Researcher: A glutamate stands out on the helical face of our target, a bacterial (2Fe-2S) ferredoxin domain-containing protein, where it meets both greasy and charged side chains of a 67-residue minibinder.

The target sequence is MGAKDLTQVERHIFLCNGTACNEKGAEGVVVLLRQMVKEIGMDTRIHTTRTRCNGRCDDGPIVIIQPDGVWYGAVTPSVAQEIVLDHLSDNLVVDSHILYRWGASIITSQVKPRP

The starting binder is DIKDFKDATIKDVTTIREKGLIKIESGIAVDKNGKEYTVTLVYFFKKSPTLGFIFENDQLLYPFKIN

Backbone model:
């Protein structure tokens, strides 16, 4: 994997791979998301980084998309496919899994396990 | 070893998402010993190959490609 031309990057995606997120399948999310981004031809426009815990792993797996300012929670492989096809490809955020959006005054807990 | 995929068959395939030139199917891969795994197949009708993802108990084992 050669050096990425950062001048071509339009979105930087942070993929939480902290211990709690990995116990919930975050490694599979990384692999699936990266493979799909490549296959839709967006691998020069999308940069991804595996991170350790981002402080919200109880809501994990966590996926953060910048500069959009969106934090997704409870990101399963199925949700990751939706993020790629809707958010990255068509600019349609996956509302049902938003934990936080830049500028919000609250954190949405709807992605946590609920009764 | 499901990694080679040549020893696996896929059954019970259903379409779980279809949008534009991309289709996603879910199915069951069966290895040579009869053990079953969940598989997701992603078809890019404009492009080849098809991507596959094999899971065990919701954990990704590995991706593969079908030409």
């Amino acid at each position: 994997m050669g050096a990425k031309d950062l001048t071509q990057v339009e979105r930087h995606i942070f993929l939480c791979n902290g211990t709690a997120c990995n116990e919930k399948g975050a490694e599979g999310v990384v692999v699936l998301l990266r493979q799909m981004v490549k296959e839709i031809g967006m691998d020069t426009r999308i940069h991804t980084t595996r991170t350790r815990c981002n402080g919200r792993c109880d809501d994990g797996p966590i996926v953060i998309i910048q500069p959009d300012g969106v934090w997704y929670g409870a990101v399963t492989p199925s949700v990751a496919q939706e993020i790629v096809l809707d958010h990255l490809s068509d600019n349609l955020v996956v509302d049902s899994h938003i934990l936080y959006r830049w500028g919000a005054s609250i954190i949405t807990s709807q992605v946590k396990p609920r009764p | 070893d499901i990694k080679d995929f040549k020893d696996a068959t896929i059954k019970d395939v259903t379409t779980i998402r279809e949008k534009g030139l991309i289709k996603i199917e879910s199915g069951i891969a069966v290895d040579k010993n009869g053990k079953e795994y969940t598989v997701t197949l992603v078809y890019f009708f404009k492009k080849s190959p098809t991507l596959g993802f094999i899971f065990e108990n919701d954990q990704l084992l590995y991706p593969f490609k079908i030409n």

How do the two fit together?

Modeller: The binder lays its strands across the target's helices, covering hydrophobic residues such as Leu32 and Met36 and forming salt bridges with Asp86, Asp90 and that glutamate, Glu39. All structures and binding effects here are computed estimates, untested by experiment. Each candidate carries substitutions in the binder and is compared with the incumbent, the best design so far.

Researcher: Does R17I favour binding or disfavour it?

Modeller: The prediction disfavours it. Arg17, on the binder's second strand, rests against the target's Leu85 and forms a salt bridge with Asp86. Isoleucine offers hydrocarbon but no charge, and no reliable bound arrangement emerges.

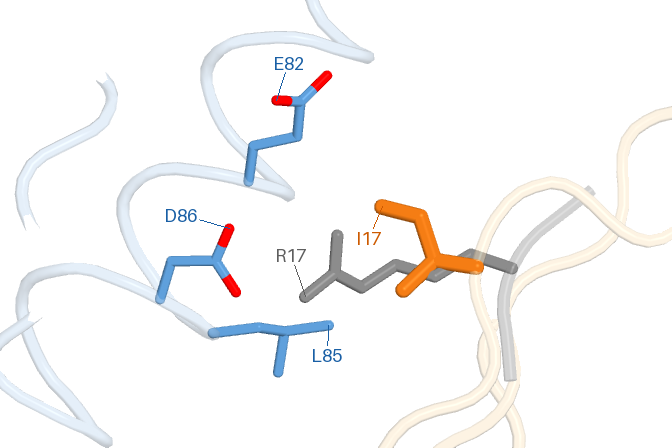
R17I beside target Glu82, Leu85 and Asp86, with the old side chain in gray, the new in orange and target residues in blue. The close-ups each come from a single predicted structure, whose polar contacts are dashed; the discussion ignores those that don't recur across predictions.

Researcher: Is the F44Y variant predicted to bind the target more strongly?

Modeller: No, it appears to bind more weakly. Phe44, on the fourth strand, lies against the target's Glu39, while the tyrosine version cannot be placed with confidence. The added hydroxyl may be hard to accommodate there.

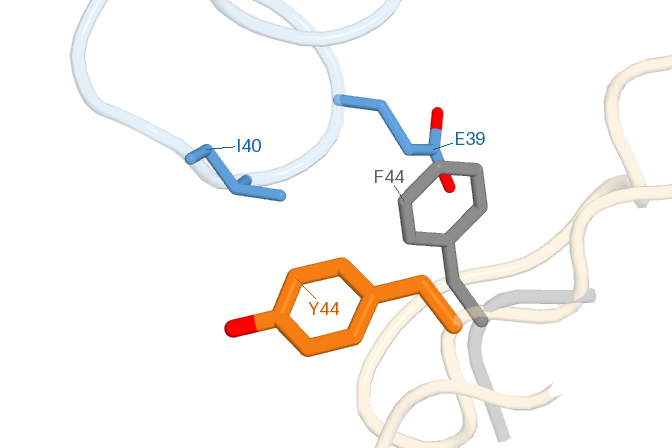
F44Y with target Glu39 and Ile40.

Researcher: What's the verdict on R17Q?

Modeller: Unfavourable, with weaker predicted binding. Glutamine can donate hydrogen bonds, but it is shorter than arginine and cannot form the salt bridge to the target's Asp86. The binding mode again becomes uncertain.

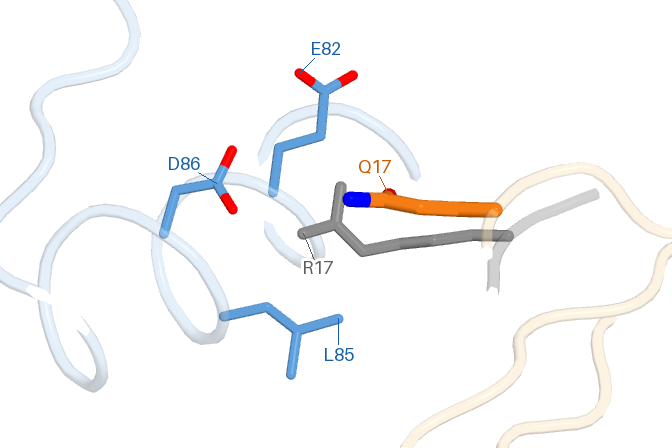
R17Q with target Glu82, Leu85 and Asp86.

Researcher: Can D12N be regarded as beneficial for engagement of the target?

Modeller: No, it looks inconsequential in the model. Neither aspartate nor asparagine in this binder loop keeps hold of the target, so the starting design remains the incumbent.

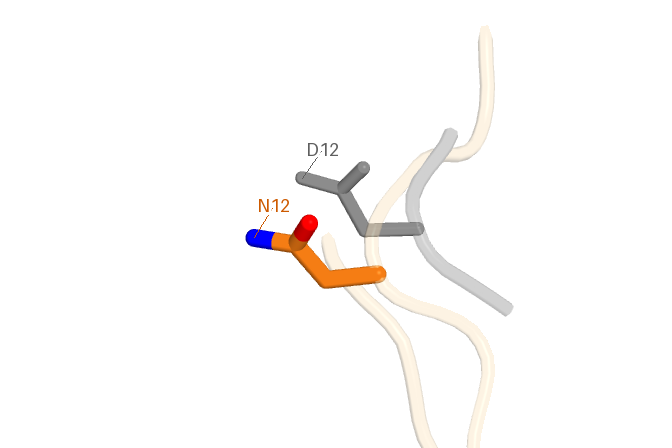
D12N, with no target residue near enough to draw.

Researcher: What is the expected binding outcome of R17F?

Modeller: Probably diminished binding. A ring could in principle cover the target's Leu85, yet no dependable complex results. With branched, polar and aromatic replacements all faring worse, I infer that arginine's reach and positive charge matter beside Asp86.

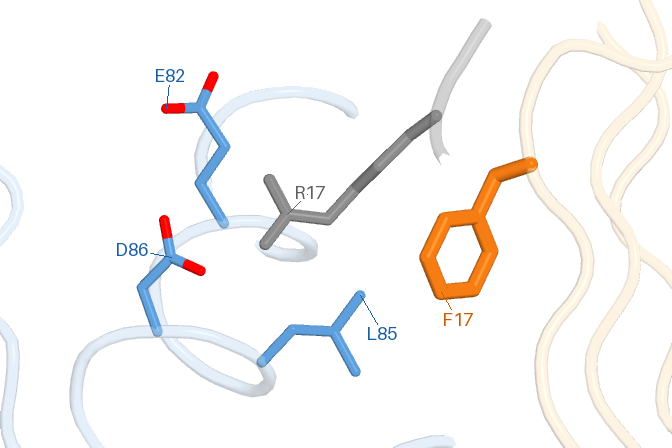
R17F with target Glu82, Leu85 and Asp86.

Researcher: Does V42M favour binding or disfavour it?

Modeller: Neither, the prediction suggests. Val42, on the fourth strand, only grazes the target's Met36 and Gln81. Methionine settles against both and reaches Leu32 too, but the extra contact brings no evident gain, so valine stays.

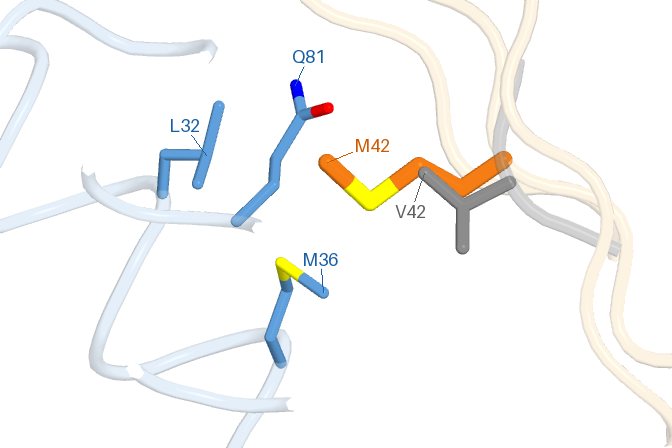
V42M with target Leu32, Met36 and Gln81.

Researcher: Is the L51G variant predicted to bind more strongly?

Modeller: No, it appears comparable and is not kept. Leu51, on the fifth strand, covers the target's Gln35, Met36 and Glu39. Glycine gives that up, and the binder shifts. Its Lys19 gains side-chain contact and a backbone hydrogen bond with Leu85, its Ile22 moves from Leu85 to Met36, and its Leu60 leaves Gly28 and Val31. The new contacts may offset the losses.

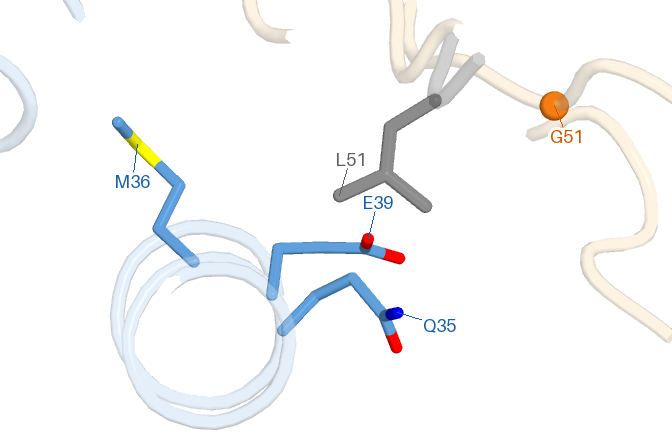
L51G with target Gln35, Met36 and Glu39.

Researcher: What's the verdict on K6E/T15L?

Modeller: Neutral, with predicted binding about the same. Neither the loop position 6 nor the strand position 15 engages the target steadily, before or after. A salt bridge appears between the binder's Lys47 and the target's Glu39, but the incumbent stands.

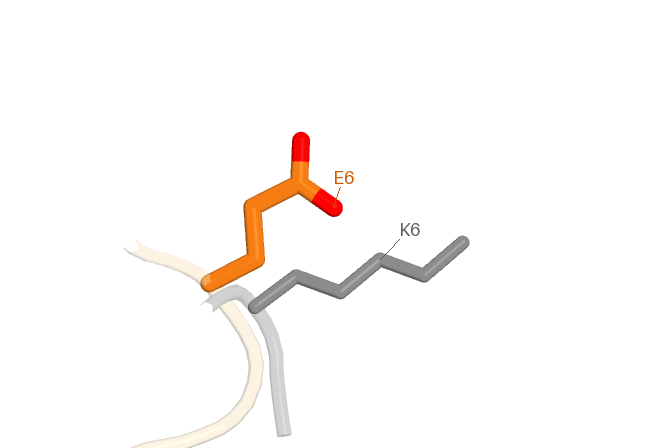
K6E, with no target residue within drawing range.

Researcher: Can T40H be regarded as beneficial?

Modeller: Yes, it is predicted to be, and it becomes the incumbent. Thr40, on the binder's fourth strand, just brushes the target's Gln81, whereas the longer histidine hydrogen bonds to it. The binder's Val42 also closes on Met36, its Phe55 meets Leu32, and its Thr50 hydrogen bonds to Glu39. The benefit may therefore come partly from better seating of the whole sheet.

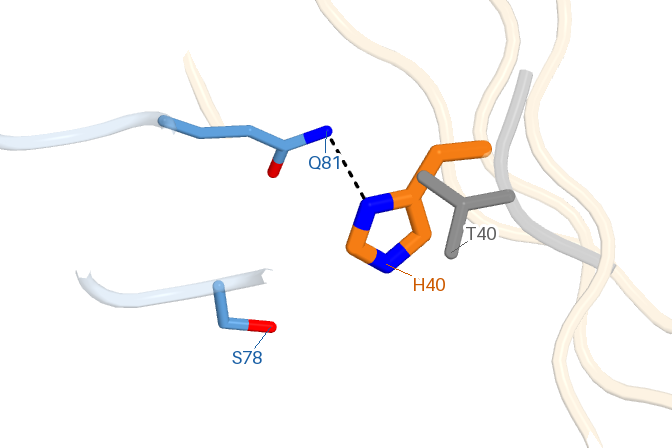
T40H with target Ser78 and Gln81.

Researcher: What is the expected binding outcome of P49T/D58N?

Modeller: Probably improved binding, and both are carried forward. Pro49, on the fifth strand, has no lasting contact, while threonine hydrogen bonds to the target's Glu39. Loop residue 58 merely trades a light touch on the target's Pro77 for one on Gly25. The binder's Lys47 now engages Glu39 through a salt bridge and a backbone hydrogen bond, and its Leu51 gains Met36, though the contacts just gained by Val42, Thr50 and Phe55 go. Better pairing with Glu39 is a plausible cause, but neither substitution is seen alone.

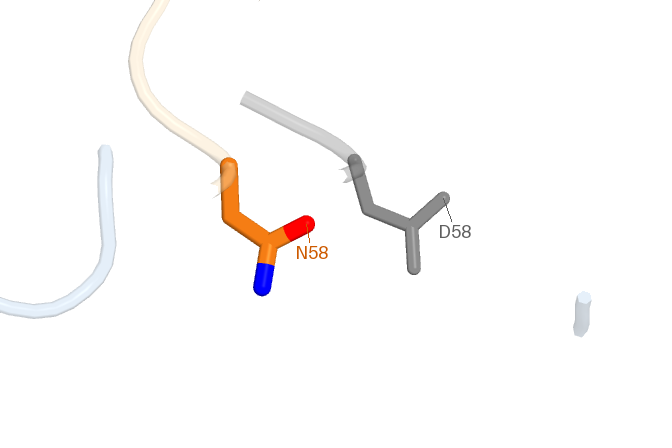
D58N, with no target residue close enough to show.

Researcher: Does L51M favour binding or disfavour it?

Modeller: It disfavours it in the model. Methionine keeps the target's Glu39 but loses leucine's contacts with Gln35 and Met36. Since glycine is tolerated in the earlier background, lost contact may not be the whole explanation. That binder shifts and finds compensation, and none shows up here.

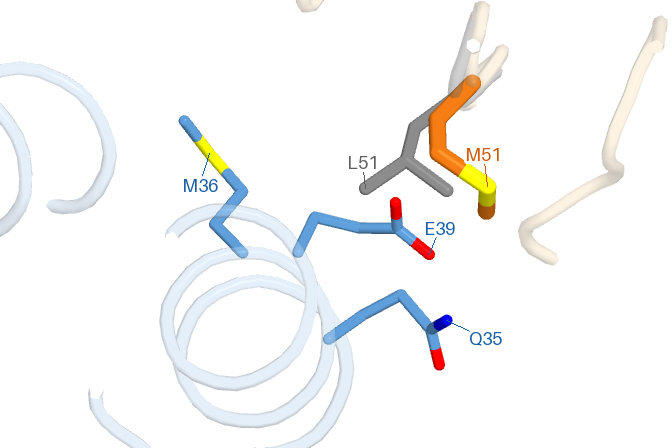
L51M with target Gln35, Met36 and Glu39.

Researcher: Is the T49R variant predicted to bind more strongly?

Modeller: No, it appears to bind more weakly. Arginine replaces threonine's hydrogen bond to the target's Glu39 by lying alongside that residue and forming a salt bridge, but the binder's Lys47 loses its own bridge. The two positive side chains may compete for one carboxylate, which a small hydroxyl can share.

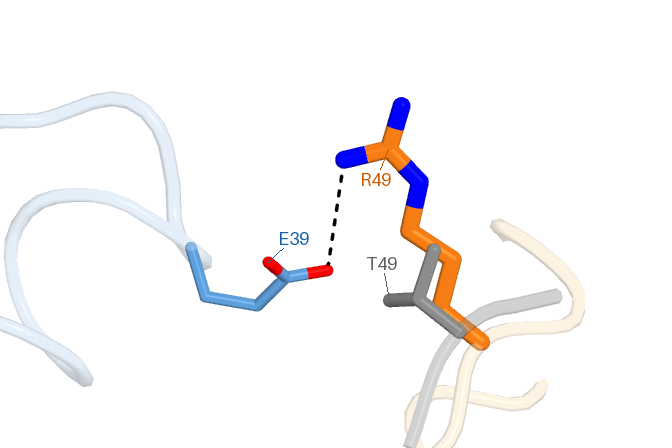
T49R with target Glu39.

Researcher: What's the verdict on I24M/H40N/F44Y/P63I?

Modeller: Strongly unfavourable, with much weaker predicted binding. In the incumbent, Ile24 and His40 meet the target's Gln81, Phe44 lies against its Glu39 and Ile40, and Pro63 touches its Val31 and Gln35. With all four replaced, no trustworthy complex forms in the model. F44Y is a suspect because it also hurts alone, but the blame cannot be apportioned.

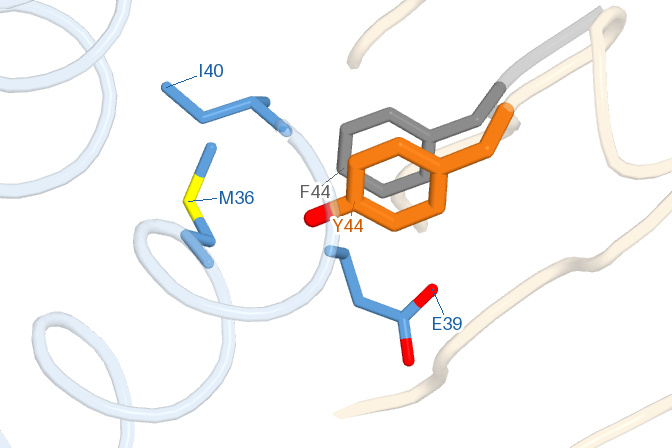
F44Y with target Met36, Glu39 and Ile40.

Researcher: Can P63R be regarded as beneficial?

Modeller: Yes, the prediction improves, making this the incumbent. Proline on the sixth strand simply leans on the target's Val31 and Gln35. Arginine keeps Val31 and hydrogen bonds to Gln35, so a long chain with a polar tip seems to suit these mixed neighbours. Meanwhile the binder's Lys19 gains Leu85 but loses its bridge to Asp86, its Asn58 reaches Pro77, and its Leu51 loses Met36.

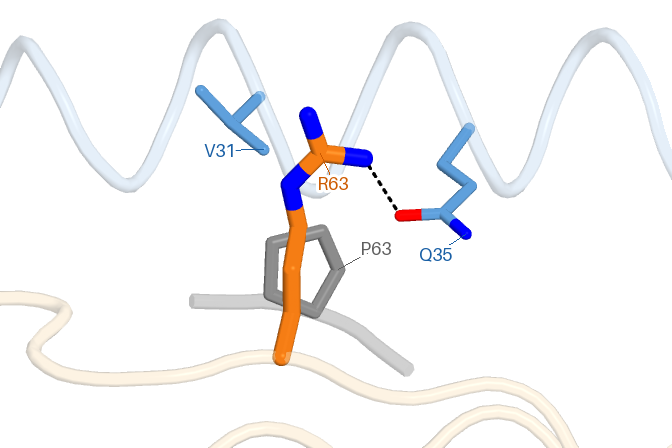
P63R with target Val31 and Gln35.

Researcher: What is the expected binding outcome of I16T/I24L/V42Q/N67Q?

Modeller: Probably improved binding, and all four are kept. On the third strand, Ile24 contacts only the target's Gln81, whereas leucine spans Met36, Gln81 and Leu85. Gln42 turns valine's glancing contacts into firm ones with Met36 and Gln81, and hydrogen bonds to the latter. Thr16 drops a faint contact with Gln81, and loop position 67 stays uninvolved.

The binder's Arg17 adds a salt bridge to Glu82, its Thr49 nestles against Glu39, and its Ile22 leaves Leu85. Its His40 gives up Ser78 and the Gln81 hydrogen bond to rest on Pro77. Leu24 and Gln42 look the likeliest contributors, though neither is isolated.

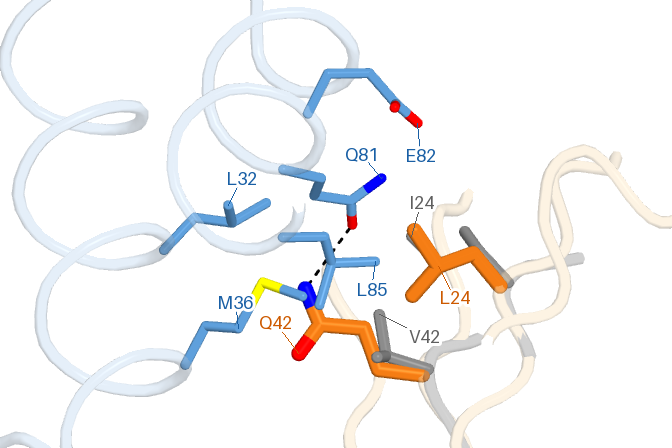
I24L and V42Q with target Leu32, Met36, Gln81, Glu82 and Leu85.

Researcher: Does H40D favour binding or disfavour it?

Modeller: The prediction disfavours it heavily. Histidine's ring sits against the target's Pro77, while aspartate holds no stable contact. The binder's Asn58 picks up Pro77, but its Arg17 loses Glu82, its Lys19 loses side-chain contact with Leu85, and its Lys47 loses the backbone bond to Glu39. A short, negative side chain may fit poorly on this acidic face and unsettle the wider interface.

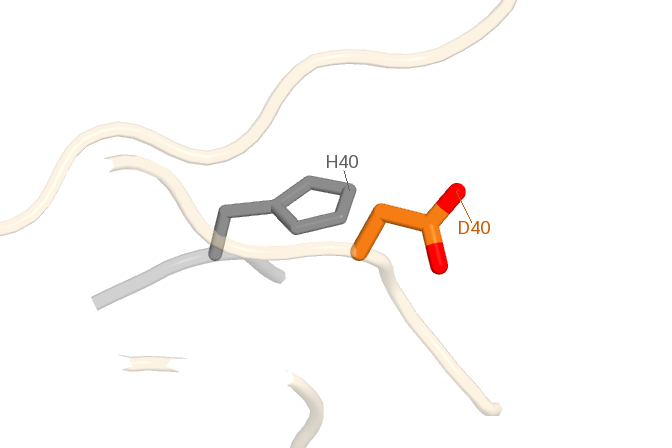
H40D, with the old binder superposed on the new pose and no target residue near enough to draw.

Researcher: Is the K19R/F53W/F55W/L60H variant predicted to bind more strongly?

Modeller: No, it appears to bind far more weakly. The incumbent's Lys19 engages the target's Leu85 and Asp90, while its Phe53, Phe55 and Leu60 together cover Gly28, Val31, Leu32, Gln35 and Pro77. The variant has no credible placement. Larger rings and a polar histidine may disrupt that hydrophobic patch, but the individual effects are unknown.

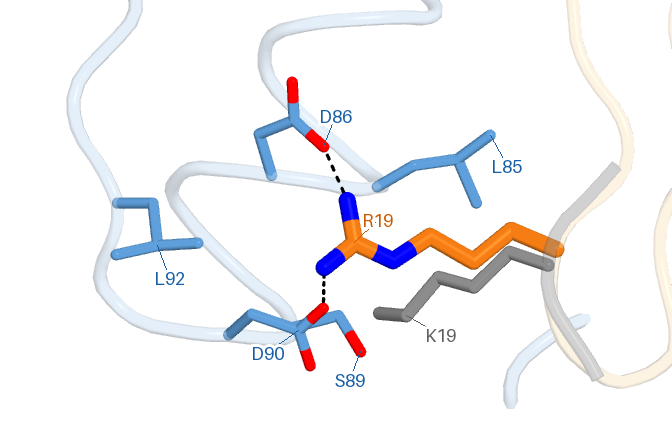
K19R with target Leu85, Asp86, Ser89, Asp90 and Leu92.

Researcher: Which design comes out best overall?

Modeller: The one carrying I16T/I24L/T40H/V42Q/P49T/D58N/P63R/N67Q. It has a confidently modelled interface and is predicted to bind far better than the start.

Its sequence is DIKDFKDATIKDVTTTREKGLIKLESGIAVDKNGKEYTVHLQYFFKKSTTLGFIFENNQLLYRFKIQ

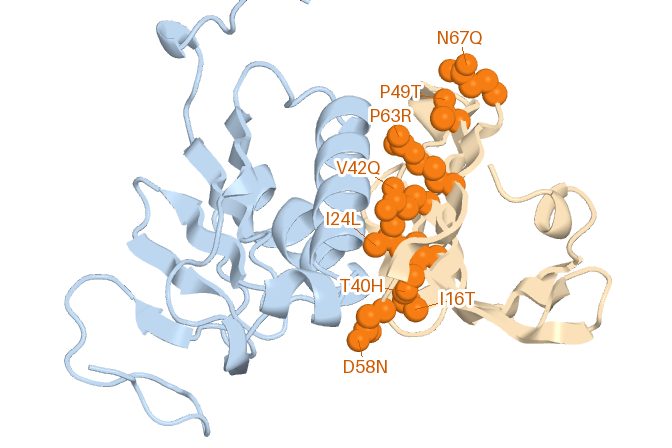
The final complex, with the target in pale blue, the binder in pale orange and side chains that differ from the start as orange spheres.

Researcher: What does this target want from a binder?

Modeller: The predictions favour a hydrophobic centre with well-matched polar edges. The binder's Leu24, Phe53, Phe55 and Leu60 cover the target's nonpolar helical surface, with Leu51 alongside. Long, positive side chains at binder positions 17 and 19 meet the target's Glu82, Asp86 and Asp90. Around the target's Glu39, the favoured arrangement is Phe44, a small hydrogen bond donor at 49, and lysines at 47 and 65. The binder's His40 supplies a ring for Pro77, its Gln42 and Arg63 offer polar tips to Gln81 and Gln35, and its Gln59 hydrogen bonds to the target's backbone.

The predictions argue against an uncharged residue at binder position 17, aspartate at 40, tyrosine at 44, arginine at 49 and methionine at 51. More tentatively, they discourage changing the hydrophobic patch to bulkier and more polar residues all at once.